# Editing a minibinder against cytochrome c oxidase assembly factor 6

The starting design is a helical minibinder of 93 residues, and it has no reliably predicted way of sitting on its target, cytochrome c oxidase assembly factor 6. All structures and outcomes here come from computation, and none from experiment.

Target sequence: MGLLSSLGLSSPAPAPPKTTAPDRTTRAKCWESRDLFFTCLDNNQILDSIKDANLAGKKCGSQLKAFERDCASSWVEYFKKRRVQEHKKAQLLAQMEAEGGQQLTAISSEPVSK

Starting binder: DYDEDEAWDEIEQLYFLAQSLILNVQGGKQDPFRLNFSLNELEAELQQYEEEDEEEDEEDPERRRARRRILRKIRRLIRRLRRLARRRMRRRQ

Folding the sequences together gives this model.
């Protein structure tokens, strides 16, 4: 019987050393390129760069290329989706505040102790 | 002060990124090879934050413990994602 396999000697293959892992400078460049791309989208009134990819590419193509160059692809997809979700949340909150959440608006103009 | 708040926001975003990948895998929408590539990227990012946390001279021990708790949660999500990815690759092949 294979008792050696029960001792856990077969560990997962070790991951190769990461020489291209993103450091603080690389992450900061990703965040910067993201912000430039999103600012371009804002200036061109493009909310959903996934659904309107052709328009985003035409109006903000250089910023999109930099964003895709500087960020891992998972981050690019995540940030695009998150921007859409944050806008929808902001829209919903503004609608709720207009209907009944007036106290948040009146309070937010002053620093308050927590 | 400002840079510390930015670092916290980045770690929280990494946590939400990992959660979004779990939802994609559970929905069956993720190609296993692209998922494996995304997991390698995610783990490299997490490793950098873990190394920076070791170097961080954080004055507030409660913030330090909270940051480490989130980093451990992300590590657990990555391990769960790798198990889900292996199960999906076997079912696809």
């Amino acid at each position: 019987m294979g008792l050696l396999s029960s001792l856990g000697l077969s560990s997962p293959a070790p991951a190769p050393p990461k020489t291209t892992a993103p450091d603080r400078t690389t992450r900061a460049k990703c965040w910067e390129s993201r912000d430039l791309f999103f600012t371009c989208l804002d200036n061109n009134q493009i909310l959903d760069s996934i659904k309107d990819a052709n328009l985003a590419g035409k109006k903000c193509g250089s910023q999109l290329k930099a964003f895709e160059r500087d960020c891992a692809s998972s981050w690019v997809e995540y940030f695009k989706k998150r921007r859409v979700q944050e806008h929808k949340k902001a829209q919903l909150l503004a609608q709720m505040e207009a209907e009944g959440g007036q106290q948040l608006t009146a309070i937010s103009s002053e620093p308050v102790s927590k | 002060d400002y840079d510390e708040d930015e670092a916290w926001d980045e770690i929280e975003q990494l946590y939400f990124l990992a959660q979004s990948l779990i939802l994609n895998v559970q929905g069956g929408k993720q190609d296993p090879f692209r998922l494996n590539f995304s997991l390698n990227e995610l783990e490299a990012e997490l490793q950098q934050y873990e190394e920076e946390d070791e170097e961080e001279d954080e004055e507030d021990p409660e913030r330090r413990r909270a940051r480490r708790r989130i980093l451990r949660k992300i590590r657990r999500l990555i391990r769960r994602l790798r198990r889900l990815a292996r199960r999906r690759m076997r079912r696809r092949q």

Each trial edits the binder and is compared with the baseline, the best design so far.

## Trial 1: glutamine 13 to isoleucine, leucine 17 to tyrosine, glutamate 41 to serine, tyrosine 49 to aspartate

Positions 13 and 17 lie in the binder's first helix, and 41 and 49 in its second. None has an established target partner. Predicted binding is weaker. The variant's placement is also uncertain, so contacts offer no explanation, and the baseline stays.

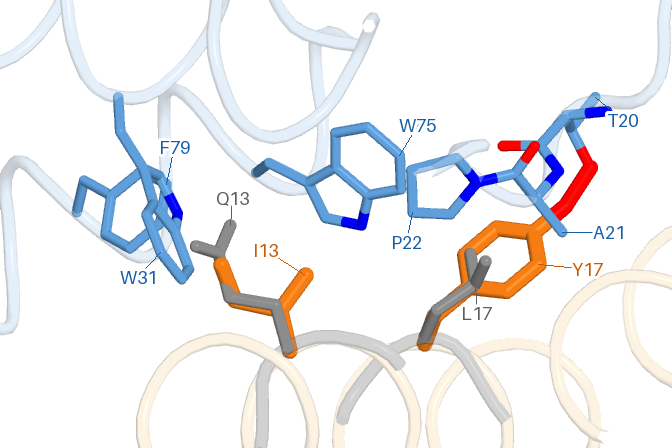
Glutamine 13 to isoleucine and leucine 17 to tyrosine near target Trp31, Trp75 and Phe79, with the old binder overlaid on the new pose, old side chains gray, new ones orange and target residues blue. Here and below, any dashes link polar atoms that lie close in one sampled model; the discussion ignores those that don't recur across predictions.

## Trial 2: leucine 17 to alanine, glutamate 41 to methionine, glutamate 45 to methionine, glutamine 48 to tyrosine

These edits trim a first-helix side chain and make the second helix more hydrophobic, all at positions without known contacts. The variant is expected to be a weaker binder. It finds no dependable pose either and is dropped.

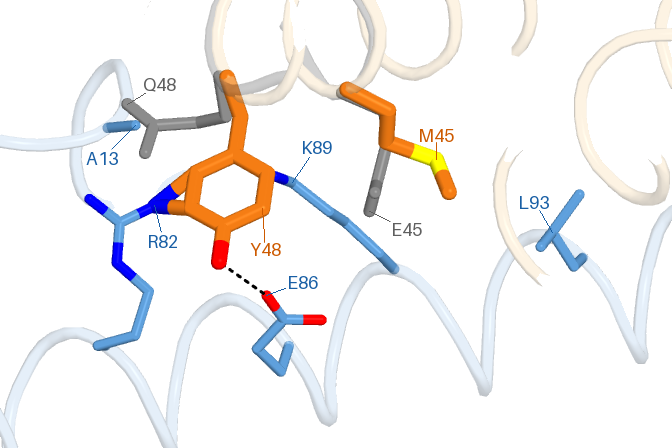
Glutamine 48 to tyrosine and glutamate 45 to methionine near target Arg82, Glu86 and Lys89, with the old binder overlaid on the new pose.

## Trial 3: glutamate 10 to isoleucine, glutamate 45 to histidine

Each of the two helices gives up an acid that has no assigned partner. Predicted binding weakens, and with the docking still unresolved, the cause is unclear. Both glutamates stay.

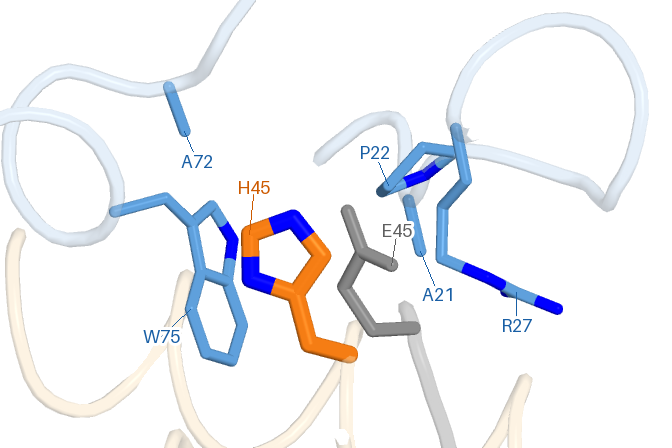
Glutamate 45 to histidine near target Pro22, Arg27 and Trp75.

## Trial 4: glutamate 10 to aspartate, leucine 14 to aspartate, phenylalanine 16 to tyrosine, glutamate 45 to leucine

The first helix gains negative charge and the second loses some, again where contacts are unknown. A weaker binder is expected. No trustworthy interface appears to explain why, so the starting design remains the baseline.

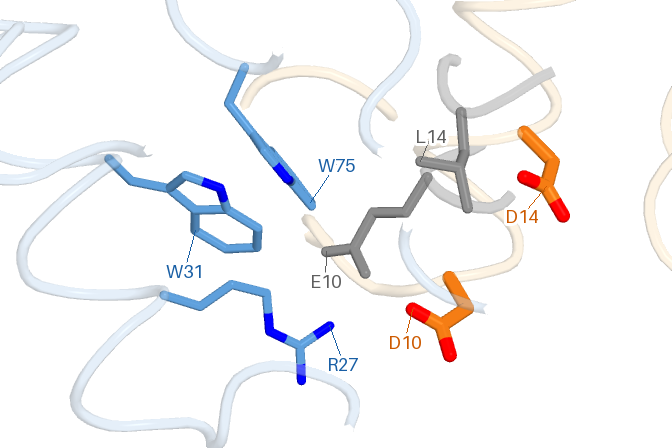
Glutamate 10 to aspartate and leucine 14 to aspartate near target Arg27, Trp31 and Trp75.

## Trial 5: tryptophan 8 to tyrosine, tyrosine 49 to phenylalanine

Each helix exchanges one aromatic residue for another, and neither original has a defined contact. Predicted binding is stronger, and both edits enter the baseline.

The binder now has a credible pose. Phe49 packs against target Arg27, while Tyr8 makes no lasting target contact. A phenyl ring can lie comfortably along an arginine side chain, which may help, though an indirect effect from Tyr8 cannot be excluded.

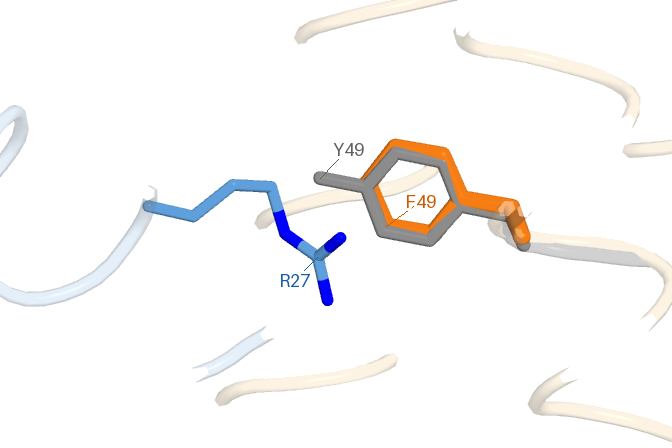
Tyrosine 49 to phenylalanine beside target Arg27, with the old binder overlaid on the new pose.

## Trial 6: glutamate 10 to alanine, glutamate 41 to alanine

Glu10 lies against target Arg27 and Trp31 and forms a salt bridge with the arginine. Glu41 hydrogen bonds to target Ser74. The variant is expected to be a much weaker binder and is discarded.

Its pose becomes uncertain. Alanine's methyl group can replace neither polar interaction, so one or both probably help hold the binder in place.

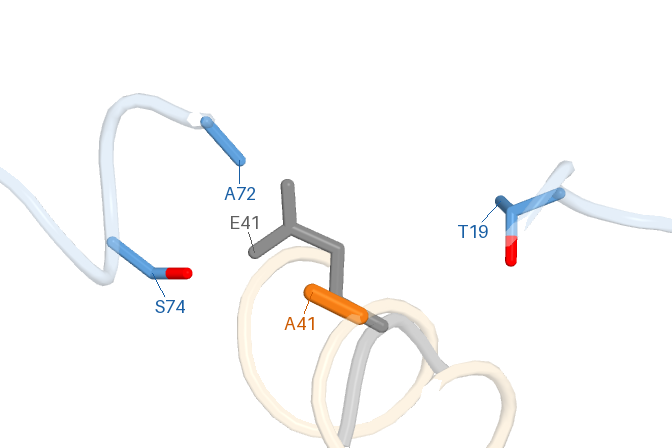
Glutamate 41 to alanine near target Ala72 and Ser74, with the variant overlaid on the earlier pose.

## Trial 7: leucine 17 to histidine, glutamate 45 to aspartate

Leu17 rests on target Trp75 and Tyr78. Glu45 touches target Pro22 and Trp75 and hydrogen bonds to the tryptophan. This pair strengthens predicted binding and is carried forward.

His17 keeps the aromatic neighbors and also reaches target Ser74, hydrogen bonding to its backbone. The shorter Asp45 retains the bond to Trp75. Histidine plausibly suits a spot that offers both rings and a backbone polar group, but the two edits' contributions are not separated.

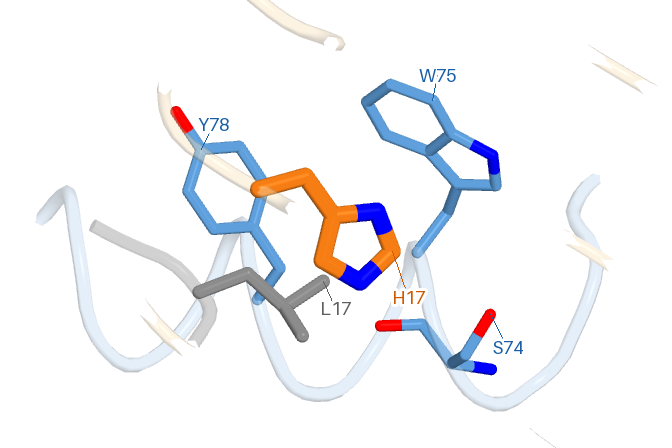
Leucine 17 to histidine beside target Ser74, Trp75 and Tyr78.

## Trial 8: glutamate 41 to leucine, glutamate 52 to glutamine

In the second helix, Glu41 bonds to target Ser74, and Glu52 forms salt bridges with target Arg24 and Arg27. Predicted binding is far weaker, leaving the baseline unchanged.

The variant cannot be placed reliably. Leucine has no side-chain hydrogen bonding and glutamine has no charge, so either loss could be responsible.

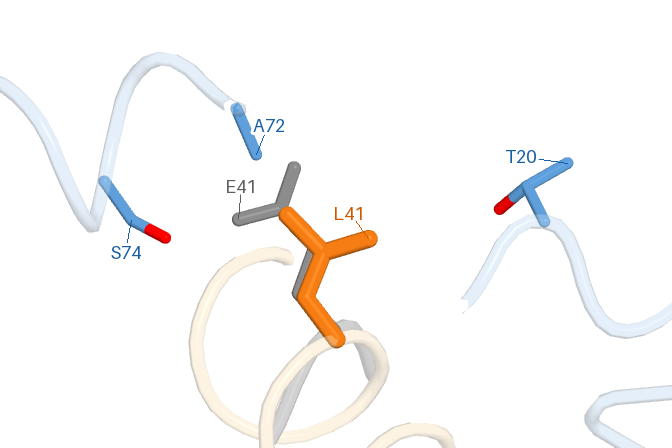
Glutamate 41 to leucine near target Ala72 and Ser74, with the variant overlaid on the earlier pose.

## Trial 9: glutamine 13 to leucine

Gln13, in the first helix, touches target Trp75 and hydrogen bonds to target Tyr78 and Arg82. The leucine variant is expected to be a stronger binder and becomes the baseline.

Leu13 gives up those bonds and nestles among target Trp31, Trp75 and Phe79. Because this is a lone edit, the gain belongs to it. Covering the aromatic patch is probably worth more than the polar bonds, for which water competes.

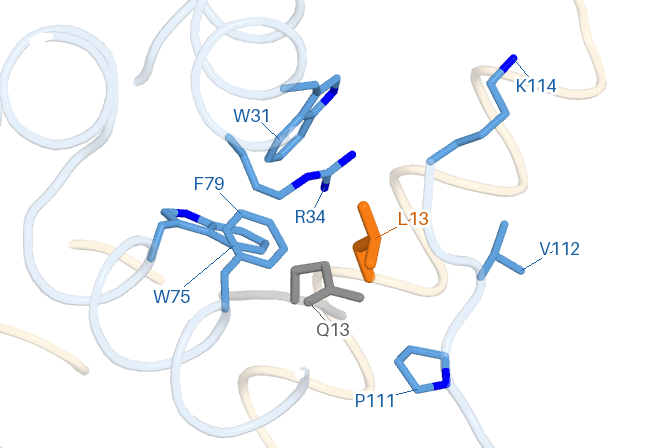
Glutamine 13 to leucine among target Trp31, Trp75 and Phe79.

## Trial 10: leucine 14 to glycine, phenylalanine 16 to leucine

Leu14 leans on target Trp75, while Phe16 only grazes target Tyr78. Predicted binding falls sharply, and neither edit is kept.

No clear pose survives. Glycine removes the side chain that meets Trp75 and tends to destabilize helices, making it the likelier cause, although Leu16 is not tested alone.

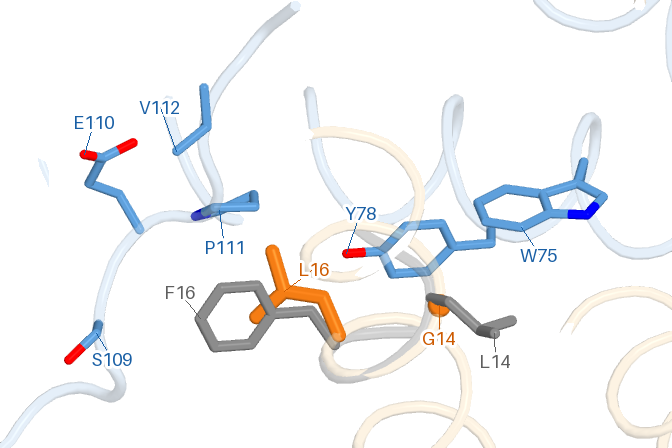
Phenylalanine 16 to leucine and leucine 14 to glycine near target Trp75 and Tyr78, with the variant overlaid on the earlier pose.

## Trial 11: phenylalanine 16 to tyrosine, serine 38 to threonine

Both residues are peripheral: Phe16 brushes target Tyr78, and Ser38, in the second helix, brushes target Ser74. Predicted binding is essentially unchanged, so the baseline stands.

Tyr16 remains marginal, and Thr38 sits more closely against Ser74. An extra hydroxyl and an extra methyl at the rim apparently add little.

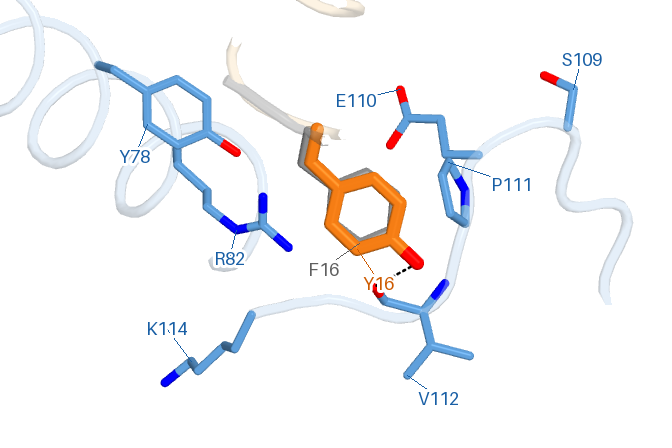
Phenylalanine 16 to tyrosine near target Tyr78 and Arg82.

## Trial 12: tyrosine 2 to aspartate, glutamate 10 to tryptophan, leucine 14 to serine, histidine 17 to phenylalanine

Tyr2, in the opening loop, has no persistent partner. On the target, Glu10 bonds with Arg27 and Trp31, Leu14 touches Trp75, and His17 bonds to the Ser74 backbone beside Trp75 and Tyr78. A much weaker binder is expected, and the set is rejected.

The pose is no longer dependable. Polar side chains give way to bulky rings at 10 and 17 while position 14 loses hydrophobic bulk, and any of these could matter.

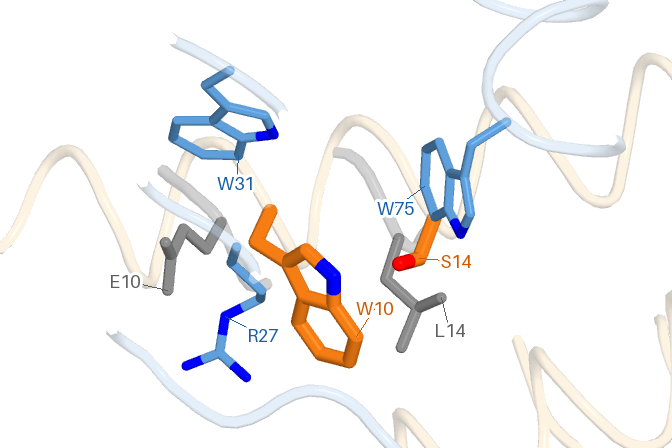
Glutamate 10 to tryptophan and leucine 14 to serine near target Arg27, Trp31 and Trp75.

## Trial 13: alanine 7 to leucine, glutamate 10 to aspartate, phenylalanine 16 to asparagine, glutamine 48 to aspartate

Ala7, in the first helix, has no steady target contact. Glu10 bonds with target Arg27 and Trp31, Phe16 skims target Tyr78, and Gln48 touches target Ala21. Predicted binding is much stronger, and all four edits join the baseline.

The pose shifts. Asp48 meets target Pro22 and forms a salt bridge with Arg27, while Asp10 keeps only the Trp31 interactions. Leu7 has no lasting contact and Asn16 stays marginal. Elsewhere, binder Tyr2 hydrogen bonds to Arg27 and binder Glu6 pairs with target Arg24, as binder Glu52 and Glu56 lose their bridges to Arg27 and Arg24, respectively.

The new arrangement may serve these arginines better, but no single edit can claim the gain. Asp10 also appeared in trial 4, in different company and with the opposite result.

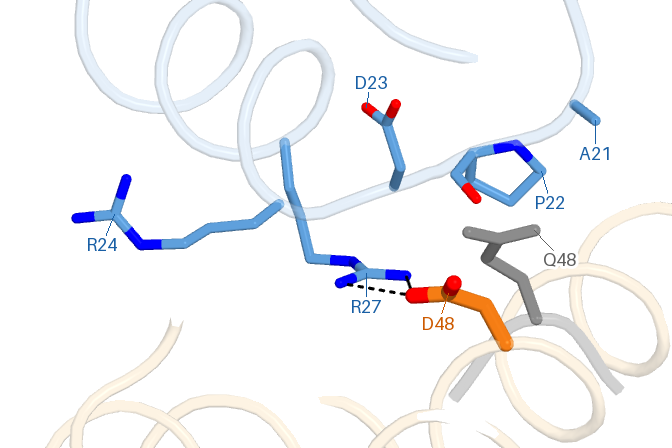
Glutamine 48 to aspartate near target Pro22, Arg24 and Arg27.

## Trial 14: aspartate 10 to asparagine, leucine 13 to phenylalanine, asparagine 16 to glutamine, aspartate 48 to serine

On the target, Asp10 bonds to Trp31, Leu13 fills the aromatic patch, Asn16 grazes Tyr78, and Asp48 touches Pro22 and pairs with Arg27. This variant is expected to be a far weaker binder and is set aside.

Its placement is unresolved. Removing two negative charges near an arginine may hurt, as may crowding the patch with phenylalanine.

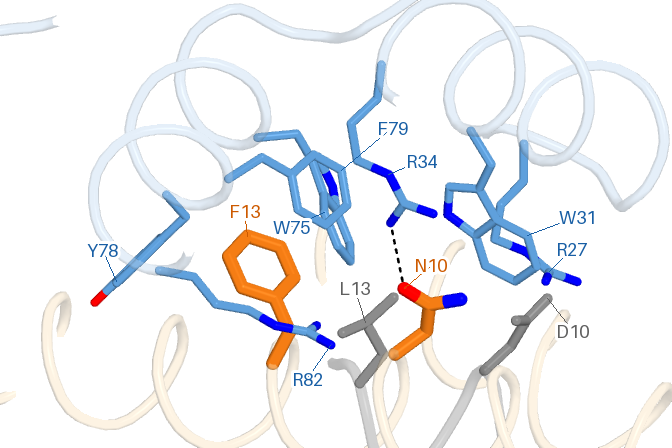
Leucine 13 to phenylalanine and aspartate 10 to asparagine near target Arg27, Trp31, Trp75 and Phe79.

## Trial 15: leucine 13 to phenylalanine, histidine 17 to tyrosine, glutamate 41 to valine, alanine 44 to isoleucine

Leu13 and His17 cover the target's aromatic residues, with His17 also bonding to Ser74. Glu41 now touches target Ala72 and bonds to the backbones and side chains of target Ser73 and Ser74. Ala44, in the second helix, rests on target Pro22. Predicted binding weakens greatly, and the baseline holds.

Again there is no reliable pose. Three side chains grow where space may be tight, and valine cannot reproduce glutamate's hydrogen bonds.

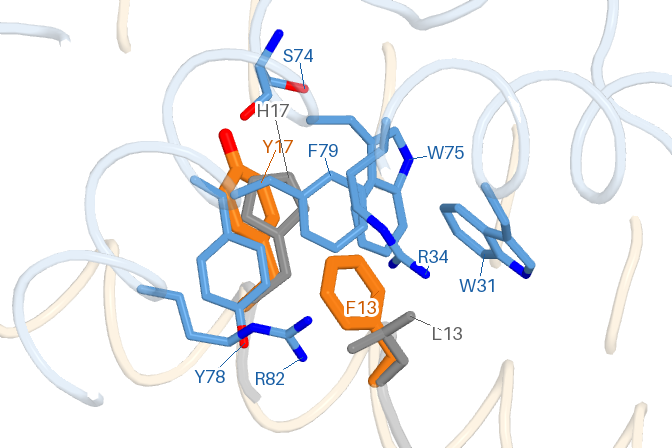
Leucine 13 to phenylalanine and histidine 17 to tyrosine near target Trp31, Ser74, Trp75 and Tyr78, with the variant overlaid on the earlier pose.

## Trial 16: serine 38 to alanine, aspartate 45 to serine

Ser38 lightly contacts target Ser74. Asp45 lies against target Pro22 and Trp75, hydrogen bonds to the tryptophan and now pairs with target Arg27. Predicted binding is much weaker, so both edits are dropped.

Ala38 remains peripheral. Ser45 keeps the hydrogen bond but loses the packing and salt bridge. Binder Asp10 and Glu52 take up bridges to Arg27, while binder Glu6 packs less against target Arg24. The lost acid is the likelier cause, suggesting that a hydrogen bond alone is not enough here.

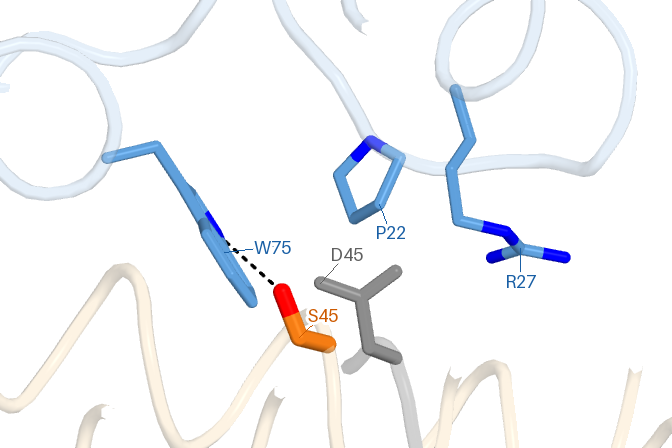
Aspartate 45 to serine beside target Pro22, Arg27 and Trp75.

## Trial 17: tyrosine 2 to phenylalanine, glutamate 6 to tyrosine, leucine 13 to isoleucine, asparagine 16 to aspartate

Tyr2 touches target Arg24 and bonds to target Arg27, and Glu6, in the first helix, pairs with Arg24. Leu13 occupies the aromatic patch, and Asn16 skims target Tyr78. The result is expected to be a much weaker binder and is not kept.

Phe2 loses steady contact, and Tyr6 touches Arg24 without a salt bridge. Ile13 keeps leucine's partners, while Asp16 packs against Tyr78 and hydrogen bonds to it. Binder Asp10 and Glu52 gain bridges to Arg27 and binder Asp48 reaches target Asp23. However, binder Asp45 loses its Arg27 bridge, and binder Glu41 its bond to the target Ser73 backbone. The lost polar interactions probably outweigh the new ones.

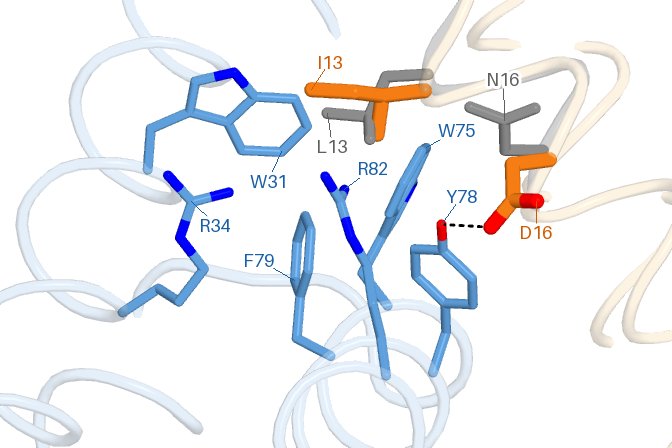
Leucine 13 to isoleucine and asparagine 16 to aspartate near target Trp31, Trp75, Tyr78 and Phe79.

## The resulting design

The best design comes from trial 13 and also carries the edits of trials 5, 7 and 9. It has a confidently modelled interface and is expected to be a much stronger binder than the starting design.

Final binder: DYDEDELYDDIELLYNHAQSLILNVQGGKQDPFRLNFSLNELEADLQDFEEEDEEEDEEDPERRRARRRILRKIRRLIRRLRRLARRRMRRRQ

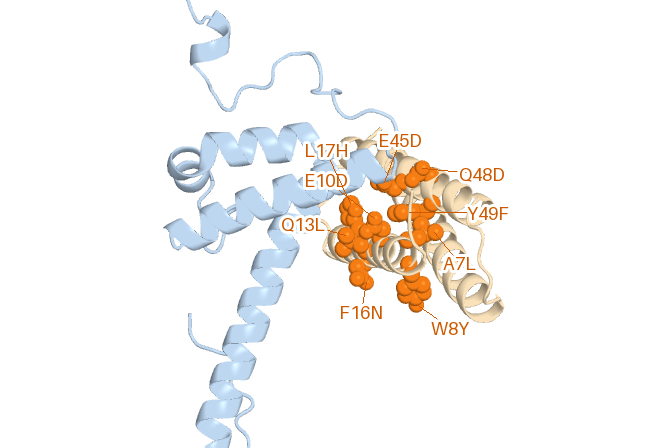
The final complex, with the target pale blue, the binder pale orange and side chains that differ from the start as orange spheres.

## What this target wants from a binder

The predictions favor aliphatic side chains on the target's aromatic patch, with binder Leu13 against Trp31, Trp75 and Phe79 and binder Leu14 on Trp75. Leu13 has the most direct support, since most other preferences are inferred from grouped edits.

Around that patch, the models favor hydrogen bonding: binder Asp10 to target Trp31, binder His17 to the target Ser74 backbone, and binder Glu41 to target Ser73 and Ser74. At the edge, binder Ser20 touches target Tyr78 and binder Arg34 pairs with target Glu77, though neither is tested.

The target's arginines appear to want acids supported by aromatic rings. Binder Glu6 and Tyr2 serve Arg24, while binder Asp45, Asp48, Tyr2 and Phe49 surround Arg27. Nearby, the small binder Ala44 fits against target Pro22.

The predictions discourage neutralizing the acids at binder positions 6, 10, 41, 45 and 48, shrinking Leu14, or placing larger rings at 13 and 17. Conservative edits at the peripheral positions 16 and 38 offer little predicted gain.